# Designing a minibinder for a host attachment protein

Our target is the host attachment protein from a Parachlamydiaceae bacterium.

Here is its sequence: MSITWIVVANSATARIFQIEKTGNATEVETLVHAQSRLHGRDLTSDRPGRTHESVGHTRHAMEPDTLPKEVEFALFAKLVAEYLHEAQKQGKFQKLYLSAGPHFLGLLRQEILPVVSETIQSEIDKDLTHMTASEVKNSFLTLK

And here is our starting minibinder: ELIRYLERGNVIVEVRRTKYGFTIIVRVRDKRITYYFIPNATEEEVERLAEELLEELEEEERQ

A model of the two together, with the target as the first chain:
């Protein structure tokens, strides 16, 4: 019997569900882009921006210490894709259902290797990360 | 590269440096594994977060 996974993701979270023998979905792993948990702790360098480049409030303070959000999202997509590749190599699933909002889904598809892509049975271009396990399962099944 | 390993009761928290930044791996016995990816942080910031996660999960496991 092949093992089926459902992955629902956005730029901050990927929730991994396994379809059990009963047909119920169980959340087995969670991947979290936790950069925002450090938001109130985004401590810049203790070096004040009082160089010649910072005269007139140049962009010096805006450049060096944080990645643009698009780069962070792309990194998370790459990490999720690599996670799926390792799980596929270990035989943890043979069939995959994938959900993410359109932009993040595009990022994921750029990073997902062909061997994983071949396992994808269906995709939904919506962010379903707020749903219960039952709701997630029902979203991919046309039958009720 | 493992940077920090924290274990208390049923909760294990690992901090690893990766090519994409840091990963905190949280494991509670017989429960799902949660991976926290932090691409842009200092080692000090990540270790503080790891300690916070350990404390939060220890309190939950005492219930």
């Amino acid at each position: 019997m092949s093992i089926t996974w459902i992955v629902v993701a956005n730029s901050a979270t990927a929730r991994i569900f396994q379809i059990e023998k009963t047909g119920n979905a169980t959340e087995v792993e969670t991947l979290v882009h936790a950069q925002s948990r450090l938001h109130g702790r985004d401590l810049t360098s203790d070096r004040p921006g009082r160089t010649h480049e910072s005269v007139g409030h140049t962009r010096h303070a805006m450049e060096p210490d944080t990645l643009p959000k698009e780069v962070e999202f792309a990194l998370f997509a790459k990490l999720v894709a690599e996670y799926l590749h390792e799980a596929q190599k270990q035989g943890k699933f043979q069939k995959l259902y994938l959900s993410a909002g359109p932009h993040f889904l595009g990022l994921l598809r750029q990073e997902i290797l062909p061997v994983v892509s071949e396992t994808i049975q269906s995709e939904i271009d919506k962010d379903l990360t707020h749903m219960t396990a039952s709701e997630v399962k029902n979203s991919f099944l046309t039958l009720k | 590269e493992l940077i920090r390993y924290l274990e208390r009761g049923n909760v294990i928290v690992e901090v690893r440096r990766t090519k994409y930044g840091f990963t905190i791996i949280v494991r509670v016995r017989d429960k799902r594994i949660t991976y926290y990816f932090i691409p842009n942080a200092t080692e000090e910031e990540v270790e503080r977060l790891a300690e916070e996660l350990l404390e939060e999960l220890e309190e939950e496991e005492r219930q």

Every structure and binding verdict here comes from prediction, not measurement.

## 1. N40R

Scoring N40R suggests better binding to the target. In this binder loop, asparagine rests against target L67 and hydrogen-bonds to the backbone of target D65. Arginine gives up those contacts, keeps the position's backbone hydrogen bond to target Q35, and forms a salt bridge with target E72. That charge pairing is the likely gain, and this variant becomes our working design.

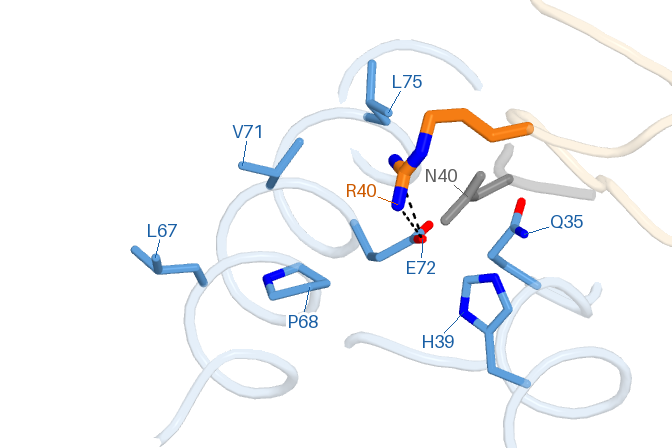
N40R near target Q35, L67 and E72, with the old side chain gray, the new one orange and target residues blue. In every panel, a dashed line is a polar contact in that particular model; the discussion ignores those that don't recur across predictions.

## 2. F37E+A41I+E56N

As for F37E+A41I+E56N, predicted binding ends up far worse. The variant cannot be placed reliably, so we have only the old contacts. F37, on the binder strand that pairs with the target, lies against target L31, F76 and L79, a hydrophobic patch ill suited to a charge. The binder's helical E56 pairs with target R37, while its loop residue A41 only grazes target L38. I suspect the glutamate, but we cannot separate the three.

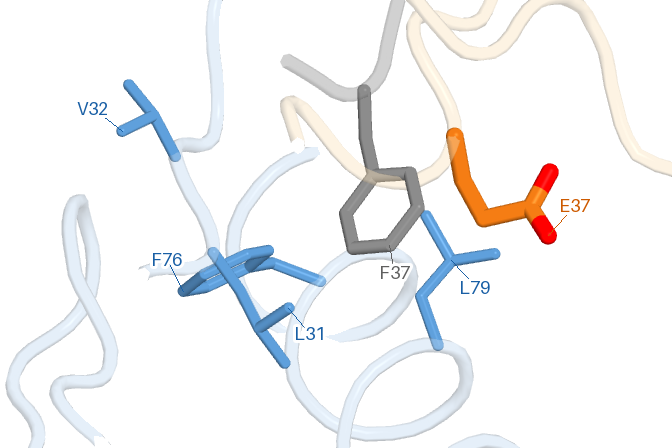
F37E, laid onto the earlier design's pose, beside target L31, V32, F76 and L79.

## 3. F37N+E45F

The binder with F37N+E45F is a weaker predicted hit than the working design. Asparagine keeps the backbone hydrogen bonds to target V32 and A34, but within the hydrophobic patch it reaches only L79. On the binder helix, F45 loses glutamate's contact with target L38. The binder also shifts, and its R40 lets go of target Q35. Uncovering the patch plausibly hurts, though either substitution could contribute.

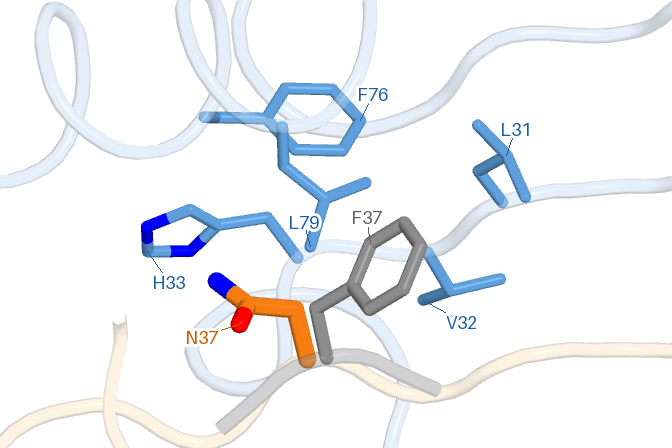
F37N with target L31, V32, F76 and L79.

## 4. Y36F+I38F+R40L

Scoring Y36F+I38F+R40L suggests much poorer binding. On the binder strand, F36 touches target V32 and A34 just as tyrosine does, while F38 keeps target A34 and L38 but loses Q35. Leucine at 40 lies against target Q35, L67 and E72, yet cannot form a salt bridge. The visible losses point toward positions 38 and 40.

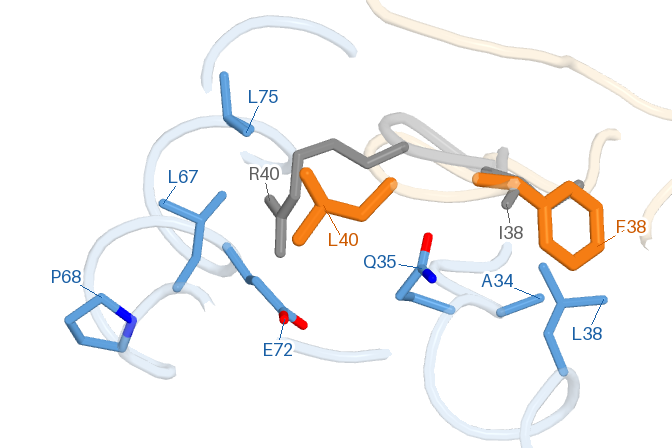
R40L and I38F among target A34, Q35, L38, L67 and E72.

## 5. Y35R+F37Y+E45Q

As for Y35R+F37Y+E45Q, the binder is predicted to bind better. At strand position 35, arginine turns tyrosine's hydrogen bond with target E29 into a salt bridge and adds contact with target Y83, keeping the backbone pairing. Binder Y37 covers the same patch as phenylalanine. Binder Q45 still touches target L38, but no longer puts a negative charge near target D42. Better charge matching may explain the shared gain, and we carry all three forward.

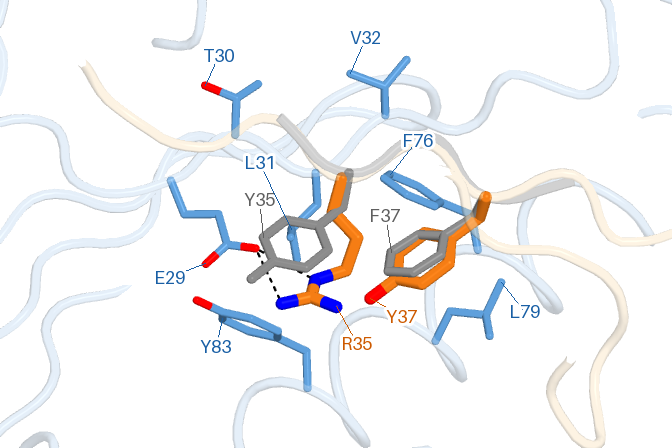
F37Y and Y35R with target E29, L31, F76, L79 and Y83.

## 6. Y20S+I33T+Q45K

With Y20S+I33T+Q45K, we get a far weaker predicted hit. The binder's loop residue Y20 lies across K78, L79 and E82 of a target helix and hydrogen-bonds to E82; serine hardly reaches L79. Binder K45 likewise only brushes target L38. On the strand, T33 actually adds a backbone hydrogen bond to target V28, but that apparently cannot repay the lost packing.

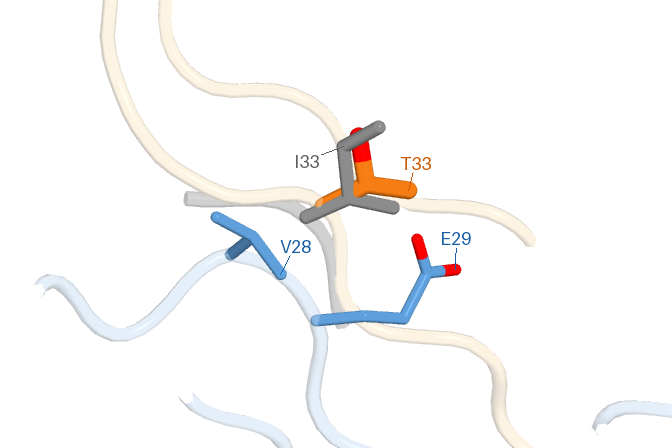
I33T beside target V28 and E29.

## 7. R40Q

Scoring R40Q suggests poorer binding. Glutamine keeps the backbone hydrogen bond to target Q35 and the contact with target L67, but loses arginine's packing against Q35 and its salt bridge to target E72. With only one substitution, we can infer that being long and polar is not enough here.

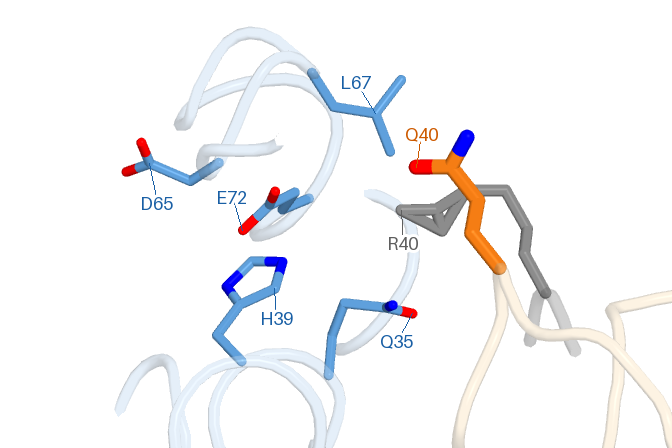
R40Q near target Q35, L67 and E72.

## 8. R40Y

As for R40Y, modelled binding ends up worse. Notice that tyrosine preserves the packing against both target Q35 and L67, along with the backbone hydrogen bond. What goes missing is the salt bridge to target E72, which strengthens the case that arginine's charge matters.

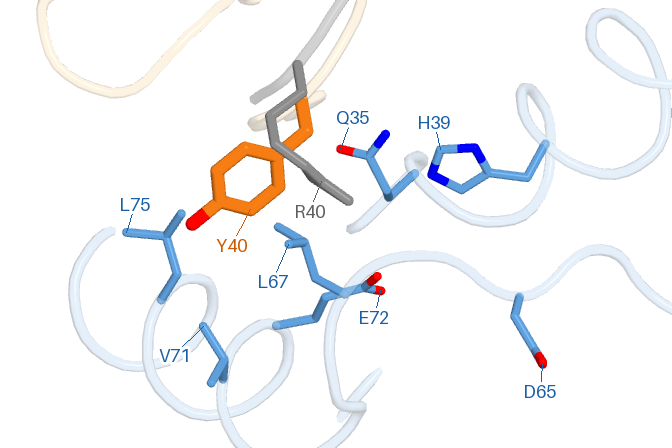
R40Y near target Q35, L67, E72 and L75.

## 9. K19E

The binder with K19E is predicted to be a hit comparable to the working design. This loop lysine only skims target E82, and glutamate makes no lasting contact. The position seems too peripheral for even a charge reversal to count, and we keep K19.

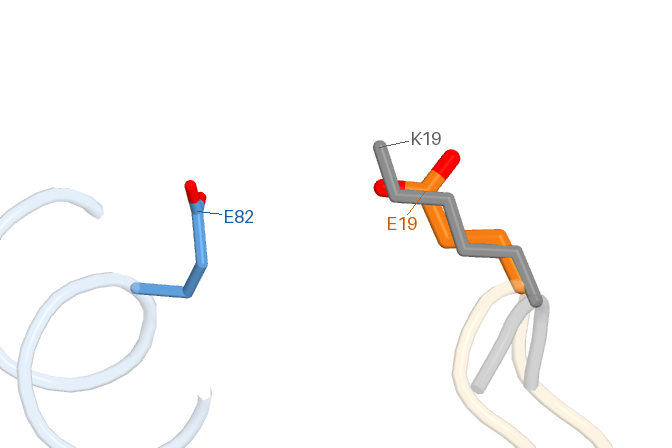
K19E with target E82.

## 10. R35W+L49E

Scoring R35W+L49E suggests much poorer binding, and no trustworthy pose emerges. Binder R35 pairs with target E29 and lies along target L31 and Y83; tryptophan has neither its charge nor its flexibility. On the binder helix, glutamate replaces a leucine that rests against target R37. Either loss could matter.

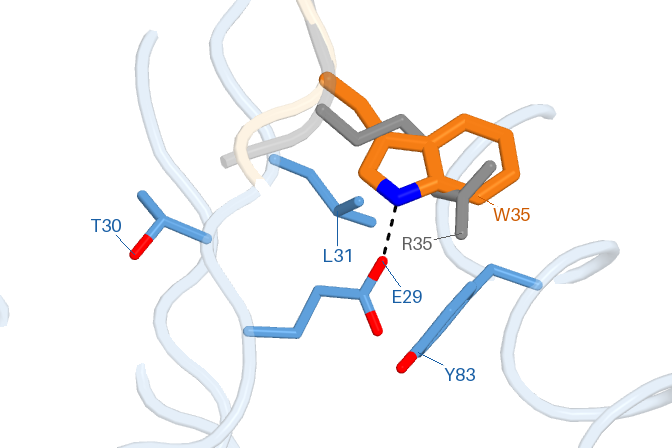
R35W with target E29, T30, L31 and Y83.

## 11. R35M+R40Y+E56Y

As for R35M+R40Y+E56Y, expected binding ends up far worse. There is no dependable pose to inspect, but these neutral side chains cannot make the salt bridges to target E29, E72 and R37, respectively. R40Y is already unfavorable alone, and the larger drop suggests that at least one of its companions adds to the cost.

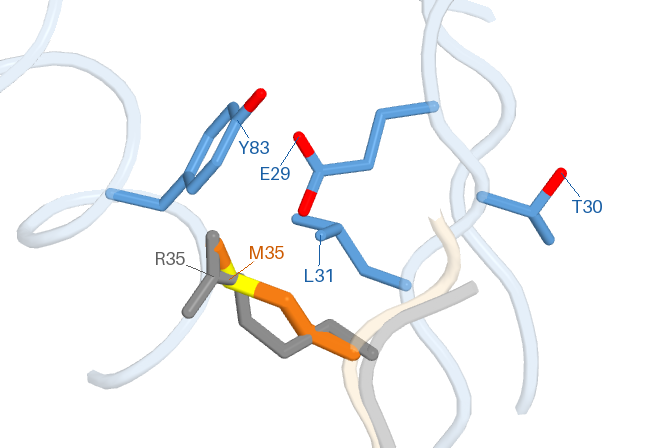
R35M, laid onto the earlier design's pose, beside target E29, L31 and Y83.

## 12. A41Y

The binder with A41Y is a much weaker predicted hit. The small loop alanine scarcely meets target L38, whereas tyrosine reaches target M62 and the whole binder moves. Its Y20 gains target L75, but its Y36 loses target A34, and its I38 packing and R40 backbone hydrogen bond at target Q35 both disappear. The ring seems to fit only by displacing useful contacts.

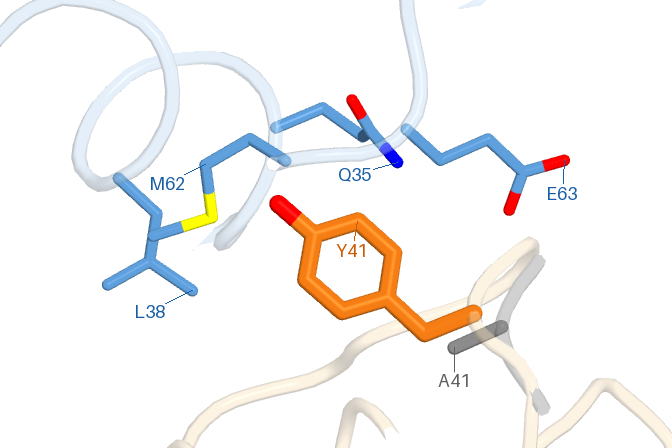
A41Y, with the old binder laid onto the new pose, near target Q35, L38 and M62.

## 13. N10G

Scoring N10G suggests essentially unchanged binding. Neither asparagine nor glycine in this binder loop holds any consistent contact with the target, so there is little to gain or lose at the interface. We keep N10.

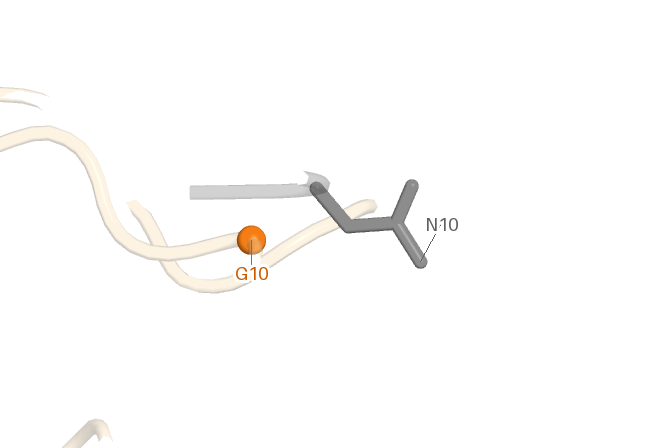
N10G, with no target residue close enough to be drawn.

## 14. R32K+I38L+L54V

As for R32K+I38L+L54V, the binder is expected to bind about as well as before. In the loop leading into the pairing strand, R32 only grazes target V28, while lysine settles against target E27, V28 and T30. Meanwhile, binder positions 38 and 39 lose target Q35, and binder T34 loses target T30. Helix position 54 has no stable target contact either way. Gains and losses may cancel, and the working design stays.

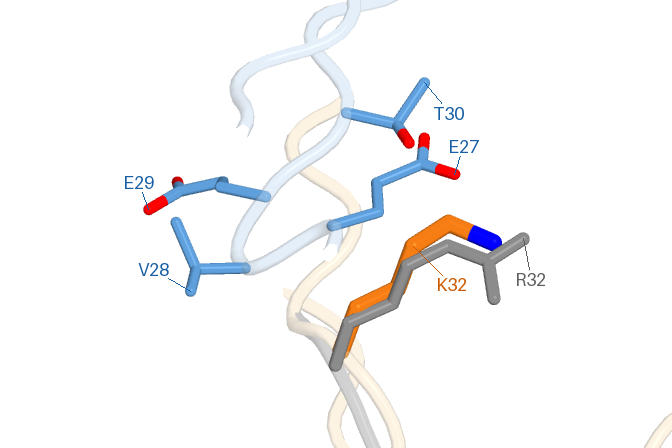
R32K beside target E27, V28, E29 and T30.

## 15. R32K+L53I

With R32K+L53I, we get a stronger predicted hit. Lysine again lies against target E27, V28 and T30, and now also makes a salt bridge to E27 and a hydrogen bond to T30, although binder T34 again loses its contact. Helix position 53 only brushes target R37 before and after. The contacts favor lysine as the explanation, but it is never tested alone. Both substitutions enter the working design.

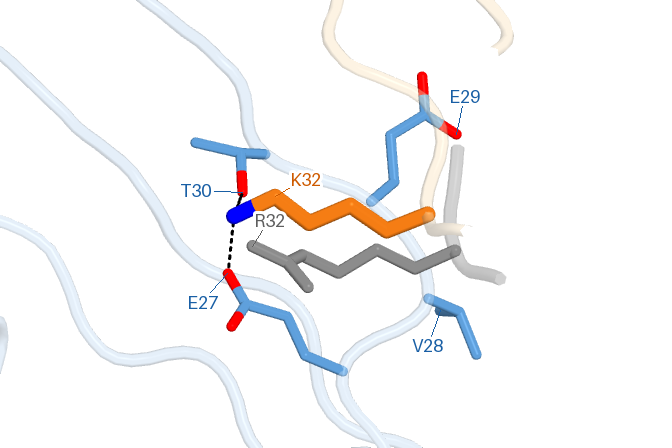
R32K alongside target residues E27 through T30.

## 16. L49Y+E56M

Scoring L49Y+E56M suggests poorer binding. Both positions sit on the binder helix and engage target R37. Tyrosine keeps target L38 but loses R37, and methionine cannot replace glutamate's salt bridge. Elsewhere, binder Y20 gains target L75, while binder R35 and I38 lose target Y83 and Q35, respectively. Releasing that target arginine is a plausible cause.

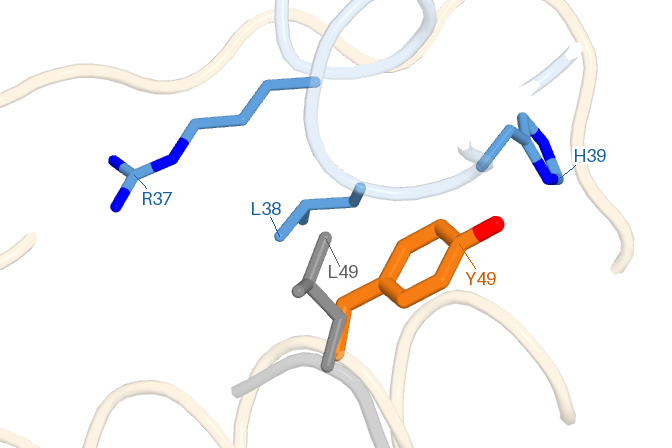
L49Y with target R37, L38 and H39.

## 17. R40N+E43R+Q45E

As for R40N+E43R+Q45E, predicted binding ends up worse. Two of these restore starting residues. Binder N40 offers target E72 only a hydrogen bond, binder E45 loses target L38, and helix position 43 stays out of contact. The pose shifts too, drawing binder I38 and P39 off target Q35. This fits the apparent value of arginine at 40 without isolating it.

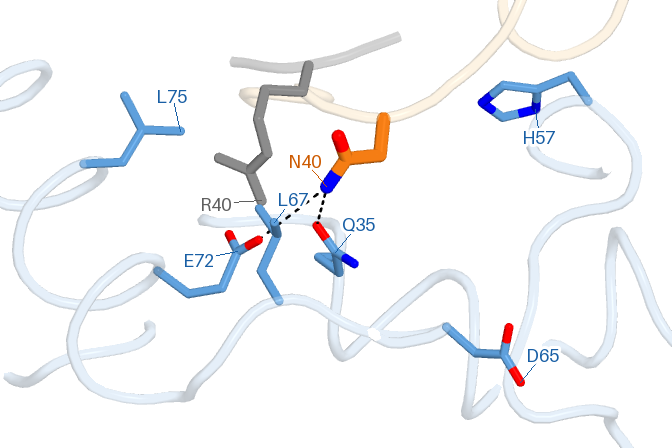
R40N near target Q35, D65, L67 and E72.

## 18. I38L

The binder with I38L is a weaker predicted hit than the working design. Leucine keeps target A34 and L38 but misses Q35. The two side chains are the same size, so shape probably matters: isoleucine branches closer to the backbone, which also suits a strand. In variant 14, K32 may have masked this cost.

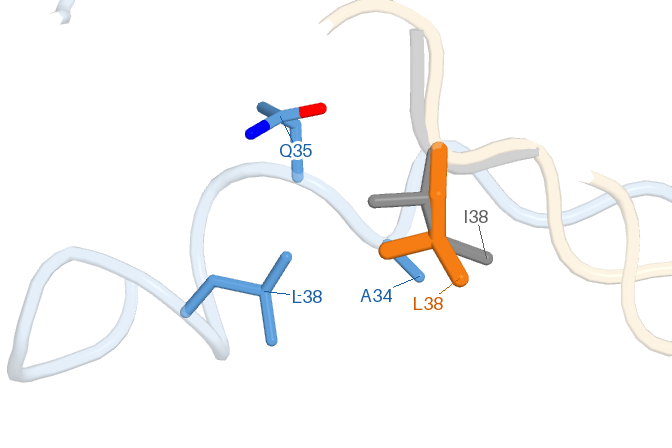
I38L with target A34, Q35 and L38.

## 19. I38Y

Scoring I38Y suggests poorer binding. Tyrosine keeps target A34 but exchanges target Q35 and L38 for M62. The binder moves, and its L49 and E56 both lose target R37. As with A41Y, a large ring appears to reach a new partner at the expense of established ones.

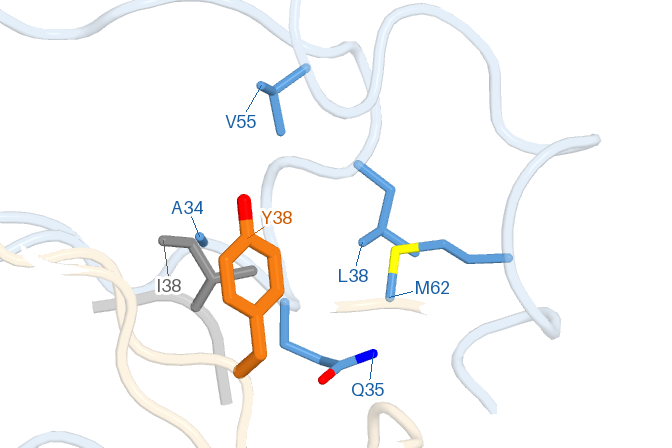
I38Y among target A34, Q35, L38 and M62.

## What this target wants from a binder

Our best design is variant 15, which carries R32K+Y35R+F37Y+N40R+E45Q+L53I. Its interface is modelled with confidence, and it is predicted to bind far better than the start.

Here is its sequence: ELIRYLERGNVIVEVRRTKYGFTIIVRVRDKKITRYYIPRATEEQVERLAEEILEELEEEERQ

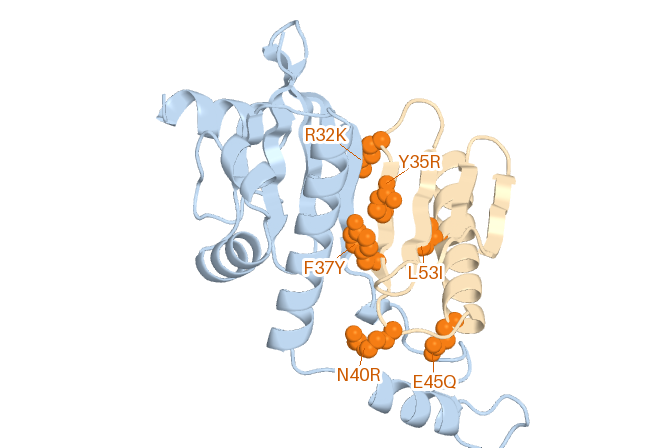
The final complex, with the target pale blue, the binder pale orange and side chains that differ from the start as orange spheres.

So what do the predictions favor? First, a binder strand whose positions 33, 35 and 37 pair with the target backbone at V28, T30, V32 and A34. They favor an aromatic ring at 37, phenylalanine or tyrosine, over target L31, F76 and L79, and isoleucine at 38, the only residue tried there that reaches target Q35. Binder Y20 adds packing against the target helix.

Around that core, they favor complementary charges: binder K32 with target E27, binder R35 with target E29, binder R40 with target E72, and binder E56 with target R37. The evidence is cleanest for R40, since the others change only in combination. On the binder helix, neutral Q45 and hydrophobic L49 cover target L38.

Finally, the predictions argue against removing those charges, putting small polar or acidic residues in place of the rings at 20 and 37, or adding bulky rings at 38 or 41, where a new contact can cost the binder those it already has.